Client: The target is a four helix bundle protein from Luteitalea: MSTQPRDLTERSLQFSRDLLLFIEREQERRVFPPRLLDQLMRAGTSIGAQNAEADSAISRKHLLSLRARALQEATETQYWLKVLASADRSDSAESIQKLTGQASELVAILTTCVKRLRGQ

The starting binder is this nanobody, numbered sequentially along the chain: QVQLVESGGGLVQAGGSLRLSCAASGFSGPPFFTAWYRQAPGKEREWVAAIFYRRGTTKYADSVKGRFTISRDNAKNTVYLQMNSLKPEDTAVYYCYVLSDDSYWGQGTQVTVSA

Backbone model:
């Protein structure tokens, strides 16, 4: 698996697109609380937004800050997806499982990036 | 080639209003998702509001709900952020983020709210 910066940006972009389609569908179905979906949307799309800003980072310290923020957002996204999974009545299980896998992959990649940037 | 041009920032007294614009060009279709973020000095960039392309659904951070309105003019490929009842804590550089075939950030527009 490549951990190149553009690869991370592309992975988080694809996650954001998949997540937004899922959220729009779930908002129409009214199965989950709207505020829970709002938190998931904010956290999930912020992963990719932070990574996109990171492509323009001009210092190691700034890059570390952005990757650490993206990691925080990815971790929060995992949490909200676990909450959704626990409340799902199987109508959305496949979609939630796919998104959870993607979010977990992003957490793993970002954890490695942050450790490397910190010299660990 | 996608270009984002933010405008509408400025200095305003508390309680006042500003309207920010994010004009997009060069997309092969309308942007899938547009969001406004803001960054105050010494703070991390934070999400403010978003609009989904397909249904035009809008979402807001709790700190701005009821005061800010995001909207879209498809004919102009422009997204607006109407900011009412402005507070000093709204002071920040406001950035437009567009998700389409790729992720794009604008250059930012300064909003300063004086007491």
């Amino acid at each position: 698996m490549s951990t190149q910066p553009r690869d991370l940006t592309e992975r988080s972009l694809q996650f954001s697109r998949d997540l937004l389609l899922f959220i729009e569908r779930e908002q129409e179905r009214r199965v989950f609380p709207p505020r829970l979906l709002d938190q998931l949307m904010r956290a999930g799309t912020s992963i990719g937004a932070q990574n996109a800003e990171a492509d323009s980072a001009i210092s190691r310290k700034h890059l570390l800050s952005l990757r650490a923020r993206a990691l925080q957002e990815a971790t929060e996204t995992q949490y909200w997806l676990k909450v959704l999974a626990s409340a799902d009545r199987s109508d959305s299980a496949e979609s939630i499982q796919k998104l959870t896998g993607q979010a977990s992959e992003l957490v793993a990649i970002l954890t490695t990036c942050v450790k490397r940037l910190r010299g660990q | 080639q996608v270009q984002l041009v933010e405008s509408g920032g400025g200095l305003v007294q508390a309680g006042g209003s500003l309207r920010l614009s994010c004009a997009a060009s060069g997309f092969s279709g309308p942007p899938f998702f547009t969001a406004w973020y803001r960054q105050a000095p010494g703070k991390e960039r934070e999400w403010v509001a978003a609009i989904f392309y397909r249904r035009g659904t809008t979402k807001y951070a709790d700190s701005v709900k009821g005061r800010f309105t995001i909207s879209r003019d498809n004919a102009k490929n422009t997204v607006y952020l109407q900011m009412n009842s402005l507070k000093p804590e709204d002071t920040a550089v406001y950035y437009c983020y567009v998700l389409s075939d790729d992720s794009y950030w604008g250059q930012g527009t300064q909003v300063t709210v004086s007491a």

Consultant: Every structure and binding effect discussed here is computed, and none is measured.

Client: The first step is Y97D, in the binder's CDR3. What happens?

Consultant: It is predicted to be very harmful, so the starting design remains the current lead. Tyr97 rests against the target's Ala49, whereas the aspartate variant has no reliably modelled binding position. A likely reason is that a short, charged side chain cannot cover this small nonpolar residue as the ring does, and is costly to shield from water.

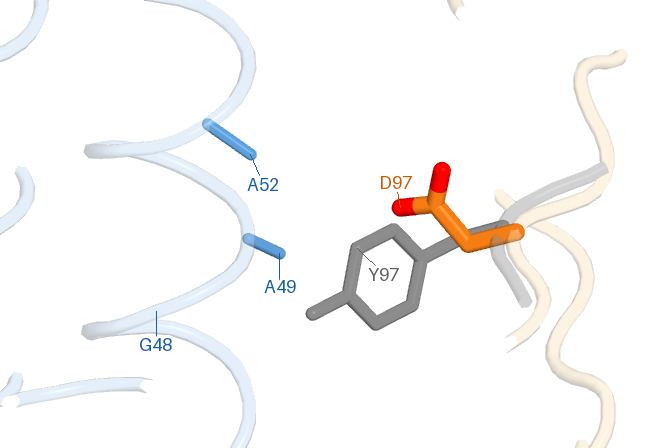
Y97D is overlaid on the earlier design's pose, with the old side chain gray, the new one orange and target residues Gly48, Ala49 and Ala52 blue. Only one of the repeated predictions is pictured each time, with dashes for its possible hydrogen bonds; some don't hold up in repeat predictions, and the text doesn't count them.

Client: What about S103T, also in CDR3?

Consultant: That replacement is predicted to diminish binding and is not kept. Ser103 only grazes the target's Leu13 and Ala52. Threonine settles against Leu13 but no longer brushes Ala52. Its branch close to the backbone may fit awkwardly, though the contacts do not clearly explain the loss.

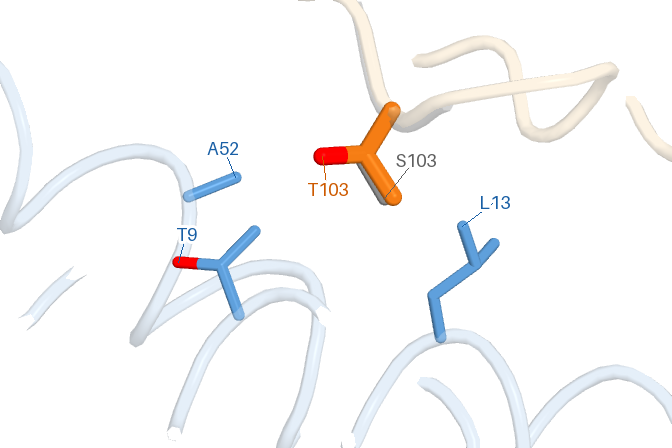
S103T is shown with target residues Thr9, Leu13 and Ala52.

Client: And S103L at the same position?

Consultant: Leucine is predicted to boost binding, and this variant becomes the current lead. Where serine hardly reached the target, Leu103 nestles among its Thr9, Leu13, Gly48 and Ala52. It seems to fill a largely nonpolar hollow between helices that neither serine nor threonine can span. Elsewhere, binder Arg54 gains contact with target Leu21, and binder Tyr97 gains a hydrogen bond to the backbone of target Ala49.

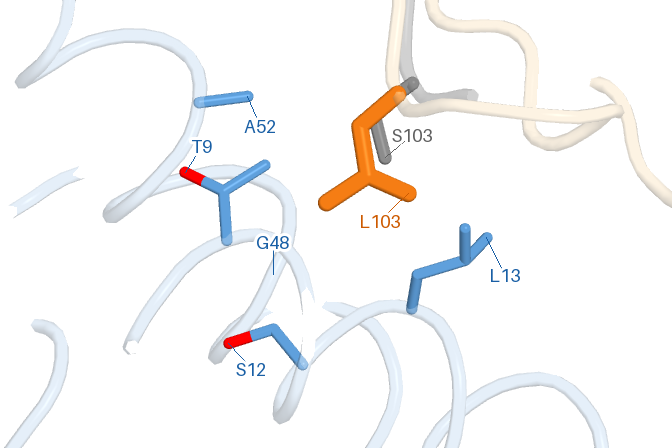
S103L is shown among target residues Thr9, Ser12, Leu13, Gly48 and Ala52.

Client: How does R55M in the binder's CDR2 fare?

Consultant: It is predicted to destabilize the complex, so Arg55 stays. The arginine lies along the target's Glu24 and Glu28 and forms a salt bridge with Glu28. Methionine retains only the contact with Glu24. This acidic patch appears to reward a positive charge as well as a long side chain.

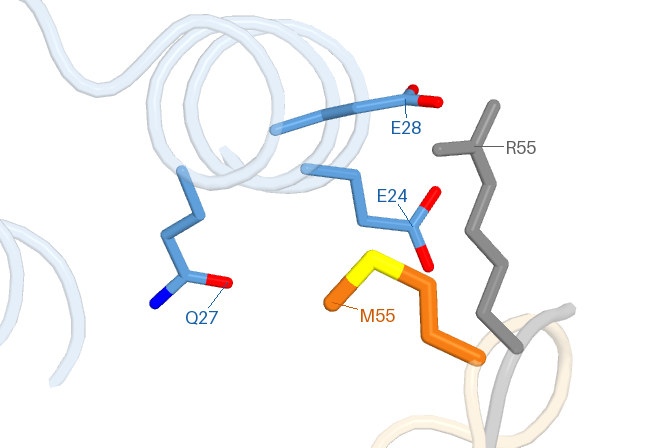
R55M appears beside target residues Glu24, Gln27 and Glu28.

Client: What does Y97W do in CDR3?

Consultant: It is predicted to diminish binding sharply, and the current lead is unchanged. Tyr97 both covers target Ala49 and hydrogen bonds to its backbone, but with tryptophan no dependable arrangement of the complex emerges. Since aspartate also fares badly, the site probably needs tyrosine's particular size and hydroxyl position, and an aromatic ring alone is not enough.

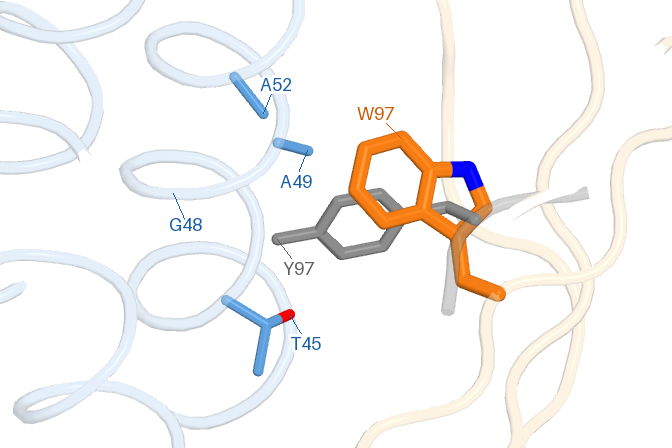
Y97W is drawn with target residues Thr45, Gly48, Ala49 and Ala52.

Client: The next step is D102K, in the same loop. What is the result?

Consultant: It is predicted to be strongly harmful and is dropped. In the current lead, Asp102 merely skims the target's Thr9 and Leu13, yet lysine leaves the binder's placement uncertain. Those light contacts explain little. However, Asp102 forms a salt bridge with target Arg6 in the starting design, so reversing the charge may turn attraction into repulsion.

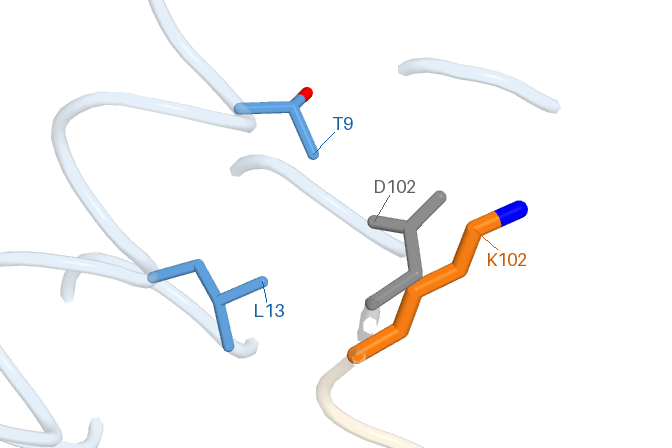
D102K is shown near target residues Thr9 and Leu13.

Client: What comes of T57I in CDR2?

Consultant: This replacement is predicted to stabilize the complex, and it joins S103L in the current lead. Thr57 scarcely meets the target's Gln27, while Ile57 lies against both Glu24 and Gln27. Those residues have polar tips but hydrocarbon stems, which a longer nonpolar side chain can plausibly cover. The gain comes even though binder Phe32 loses contact with target Arg17.

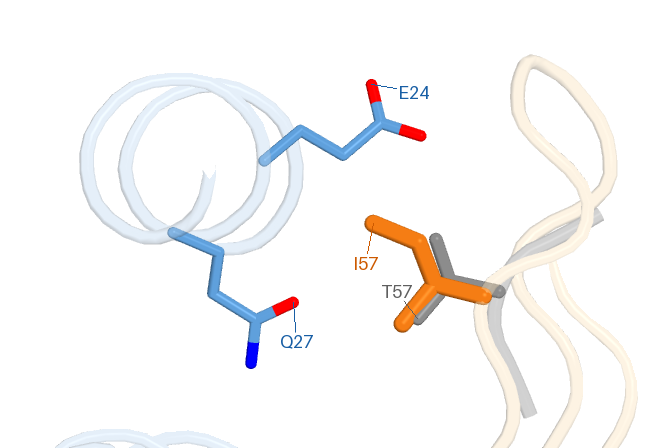
T57I appears with target residues Glu24 and Gln27.

Client: And Y53G, in that loop too?

Consultant: It is predicted to destabilize the complex severely, so Tyr53 is retained. The tyrosine has no consistent contact with the target, yet the glycine variant cannot be placed with confidence. Direct contacts do not account for this. Tyr53 may support the shape of CDR2, or glycine may make the loop too flexible to present the neighboring Phe52 and Arg54.

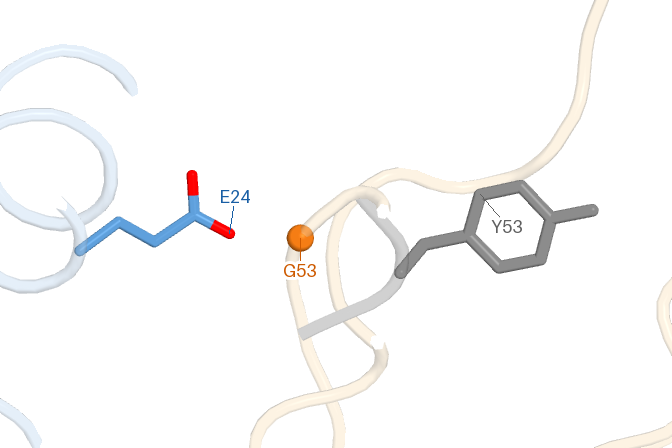
Y53G is overlaid on the earlier design's pose, with target residue Glu24.

Client: How about F32K, in the binder's CDR1?

Consultant: Lysine here is predicted to be very harmful and is not carried forward. Phe32 leans on the target's Leu20 and Leu21, and after the replacement there is no convincing model of the bound state. The leucines offer an oily surface that suits a phenyl ring and presumably cannot compensate for burying a charge.

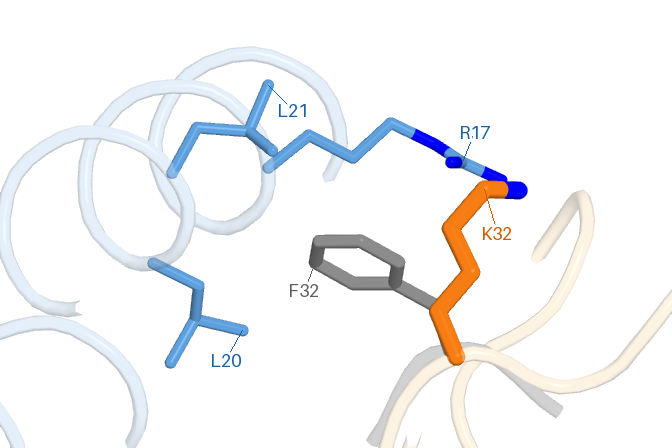
F32K is overlaid on the earlier design's pose beside target residues Arg17, Leu20 and Leu21.

Client: Back in CDR3, what happens with D102T?

Consultant: It is predicted to diminish binding greatly, so Asp102 stays. In the current lead, the aspartate makes a salt bridge with target Arg6. Threonine loses that pairing and only brushes the target's Thr9, Leu13 and Arg17. Both a neutral and a positive replacement fare badly, which suggests that the negative charge itself matters.

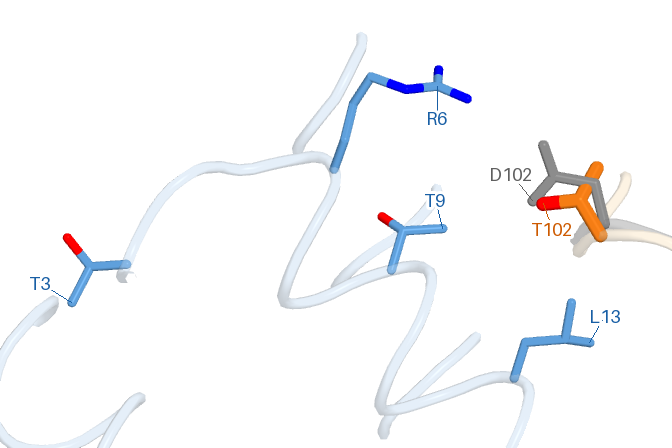
D102T is drawn with target residues Thr3, Arg6, Thr9 and Leu13.

Client: What is the effect of F33V in CDR1?

Consultant: This step is predicted to destabilize the complex substantially, and the current lead stands. Phe33 reaches across the target's Leu20, Met41 and Thr45, whereas the valine variant finds no well-defined position on the target. Valine is also hydrophobic, but is probably too short to bridge this patch.

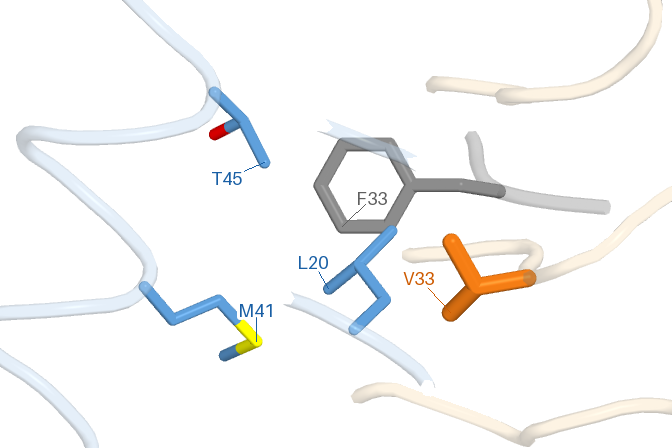
F33V is shown with target residues Leu20, Met41 and Thr45.

Client: And L99M in CDR3?

Consultant: Methionine is predicted to be helpful, and it enters the current lead alongside S103L and T57I. Leu99 contacts the target's Leu13, Ser16 and Arg17. Met99 keeps Ser16 and trades the others for Thr45, perhaps because its slender, flexible chain can extend toward the adjacent helix.

Other binder residues adjust too. Phe32 gains target Leu13 and Arg17 while giving up Leu21, Phe52 gains target Leu21 while giving up Ile23, and Trp47 loses target Met41. The benefit may therefore come from this wider resettling as well as from methionine's own contacts.

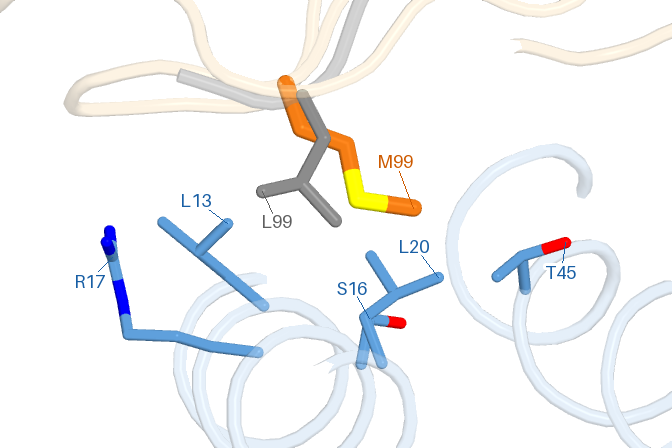
L99M appears among target residues Leu13, Ser16, Arg17, Leu20 and Thr45.

Client: What does L103R do in that loop?

Consultant: It is predicted to be highly harmful, so Leu103 remains. Leucine occupies the space lined by the target's Thr9, Leu13, Gly48 and Ala52, and with arginine the modelled interface becomes unreliable. Taken with serine and threonine, this points to a hollow that suits a medium-sized hydrophobic group and poorly accommodates a long, charged one.

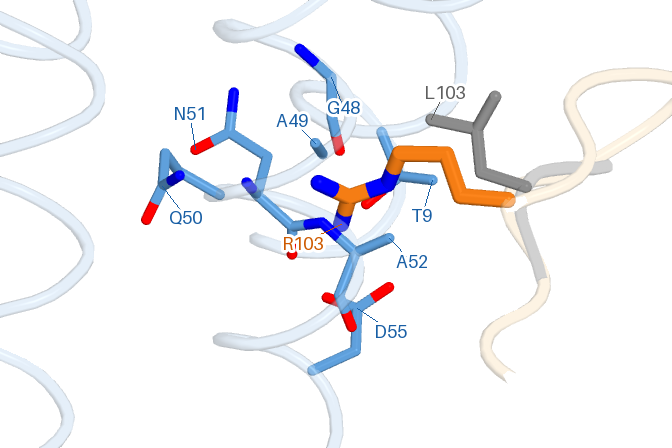
L103R is overlaid on the earlier design's pose, with target residues including Thr9, Gly48, Ala49 and Ala52.

Client: How does I57V in CDR2 compare?

Consultant: Valine is predicted to diminish binding, and the current lead keeps isoleucine. Ile57 rests on the target's Glu24 and Gln27, but Val57, one carbon smaller, only grazes Gln27, much as threonine did. Reach thus seems to matter here, beyond simply being nonpolar.

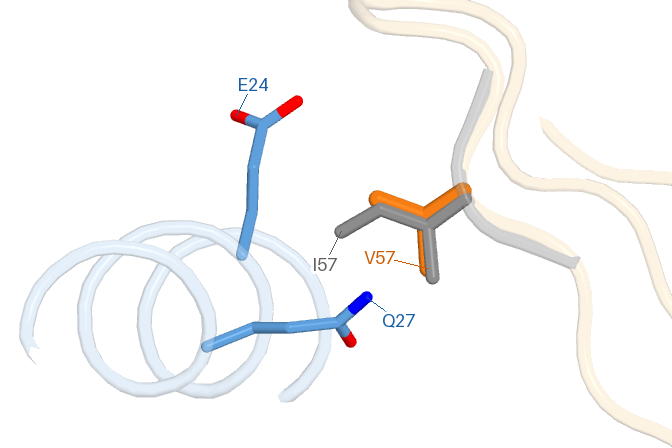
I57V is shown beside target residues Glu24 and Gln27.

Client: What about F52L, also in CDR2?

Consultant: That replacement is predicted to destabilize the complex strongly and is set aside. Phe52 spreads over the target's Leu20, Leu21 and Glu24, while the leucine variant yields no trustworthy binding geometry. Leucine preserves the hydrophobic character, so the missing ingredient is probably the ring's broad, flat surface.

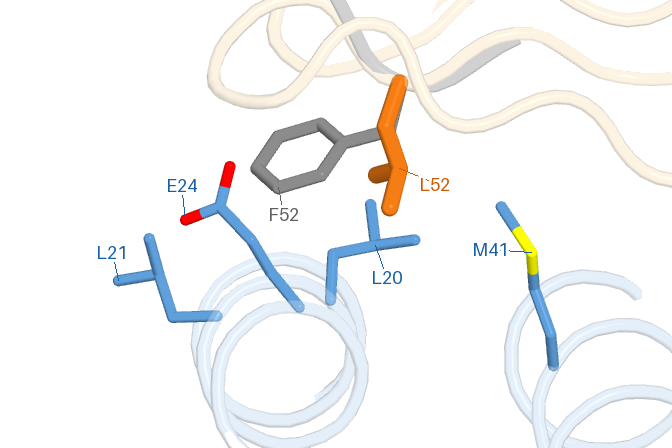
F52L is overlaid on the earlier design's pose near target residues Leu20, Leu21, Glu24 and Met41.

Client: And M99W in CDR3?

Consultant: Tryptophan is predicted to diminish binding drastically, so Met99 stays. Methionine fits against the target's Ser16 and Thr45, but with tryptophan it is unclear how the binder would sit. A space that accepts leucine and prefers methionine is likely too tight for a rigid double ring.

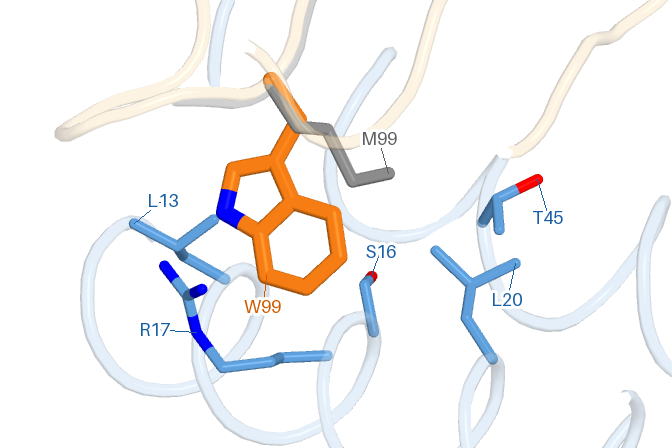
M99W is overlaid on the earlier design's pose among target residues Leu13, Ser16, Arg17, Leu20 and Thr45.

Client: Which design comes out best overall?

Consultant: The one carrying T57I, L99M and S103L, a combination predicted to boost binding greatly over the start. Its sequence is: QVQLVESGGGLVQAGGSLRLSCAASGFSGPPFFTAWYRQAPGKEREWVAAIFYRRGITKYADSVKGRFTISRDNAKNTVYLQMNSLKPEDTAVYYCYVMSDDLYWGQGTQVTVSA

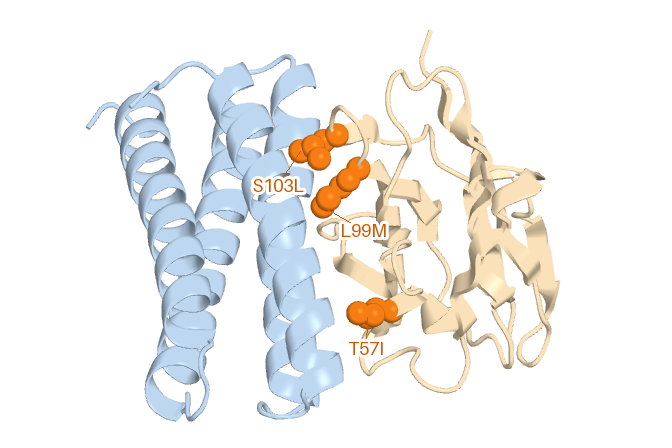
The whole final complex is shown with the target pale blue, the binder pale orange and the side chains that differ from the start as orange spheres.

Client: So what does this target want from a binder?

Consultant: The predictions favor closely fitted hydrophobic side chains across its helices. On the binder, that means phenyl rings at Phe32, Phe33 and Phe52 around target Leu20, and Tyr97 hydrogen bonding to the backbone of target Gly48 and Ala49. They also favor leucine at 103 between target Leu13 and Ala52, flexible methionine at 99 reaching target Thr45, and isoleucine at 57 against target Glu24 and Gln27.

Around that core they favor complementary charges, with binder Asp102 facing target Arg6 and binder Arg55 facing target Glu24 and Glu28. The modelled complex also pairs binder Glu44, Arg45, Arg54, Lys59 and Asp62 with target Arg69, Glu53, Glu24, Asp38 and Arg35, respectively. The binder's framework aromatics Tyr37, Trp47 and Trp105 add contact, though no step tests them or those additional pairs.

The predictions argue against shrinking the contact rings, putting charge into the nonpolar patches, removing the charge at binder position 55 or 102, and fitting tryptophan at 97 or 99. They also favor keeping binder Tyr53 over glycine, since a residue with no steady target contact may still hold its neighbors in place.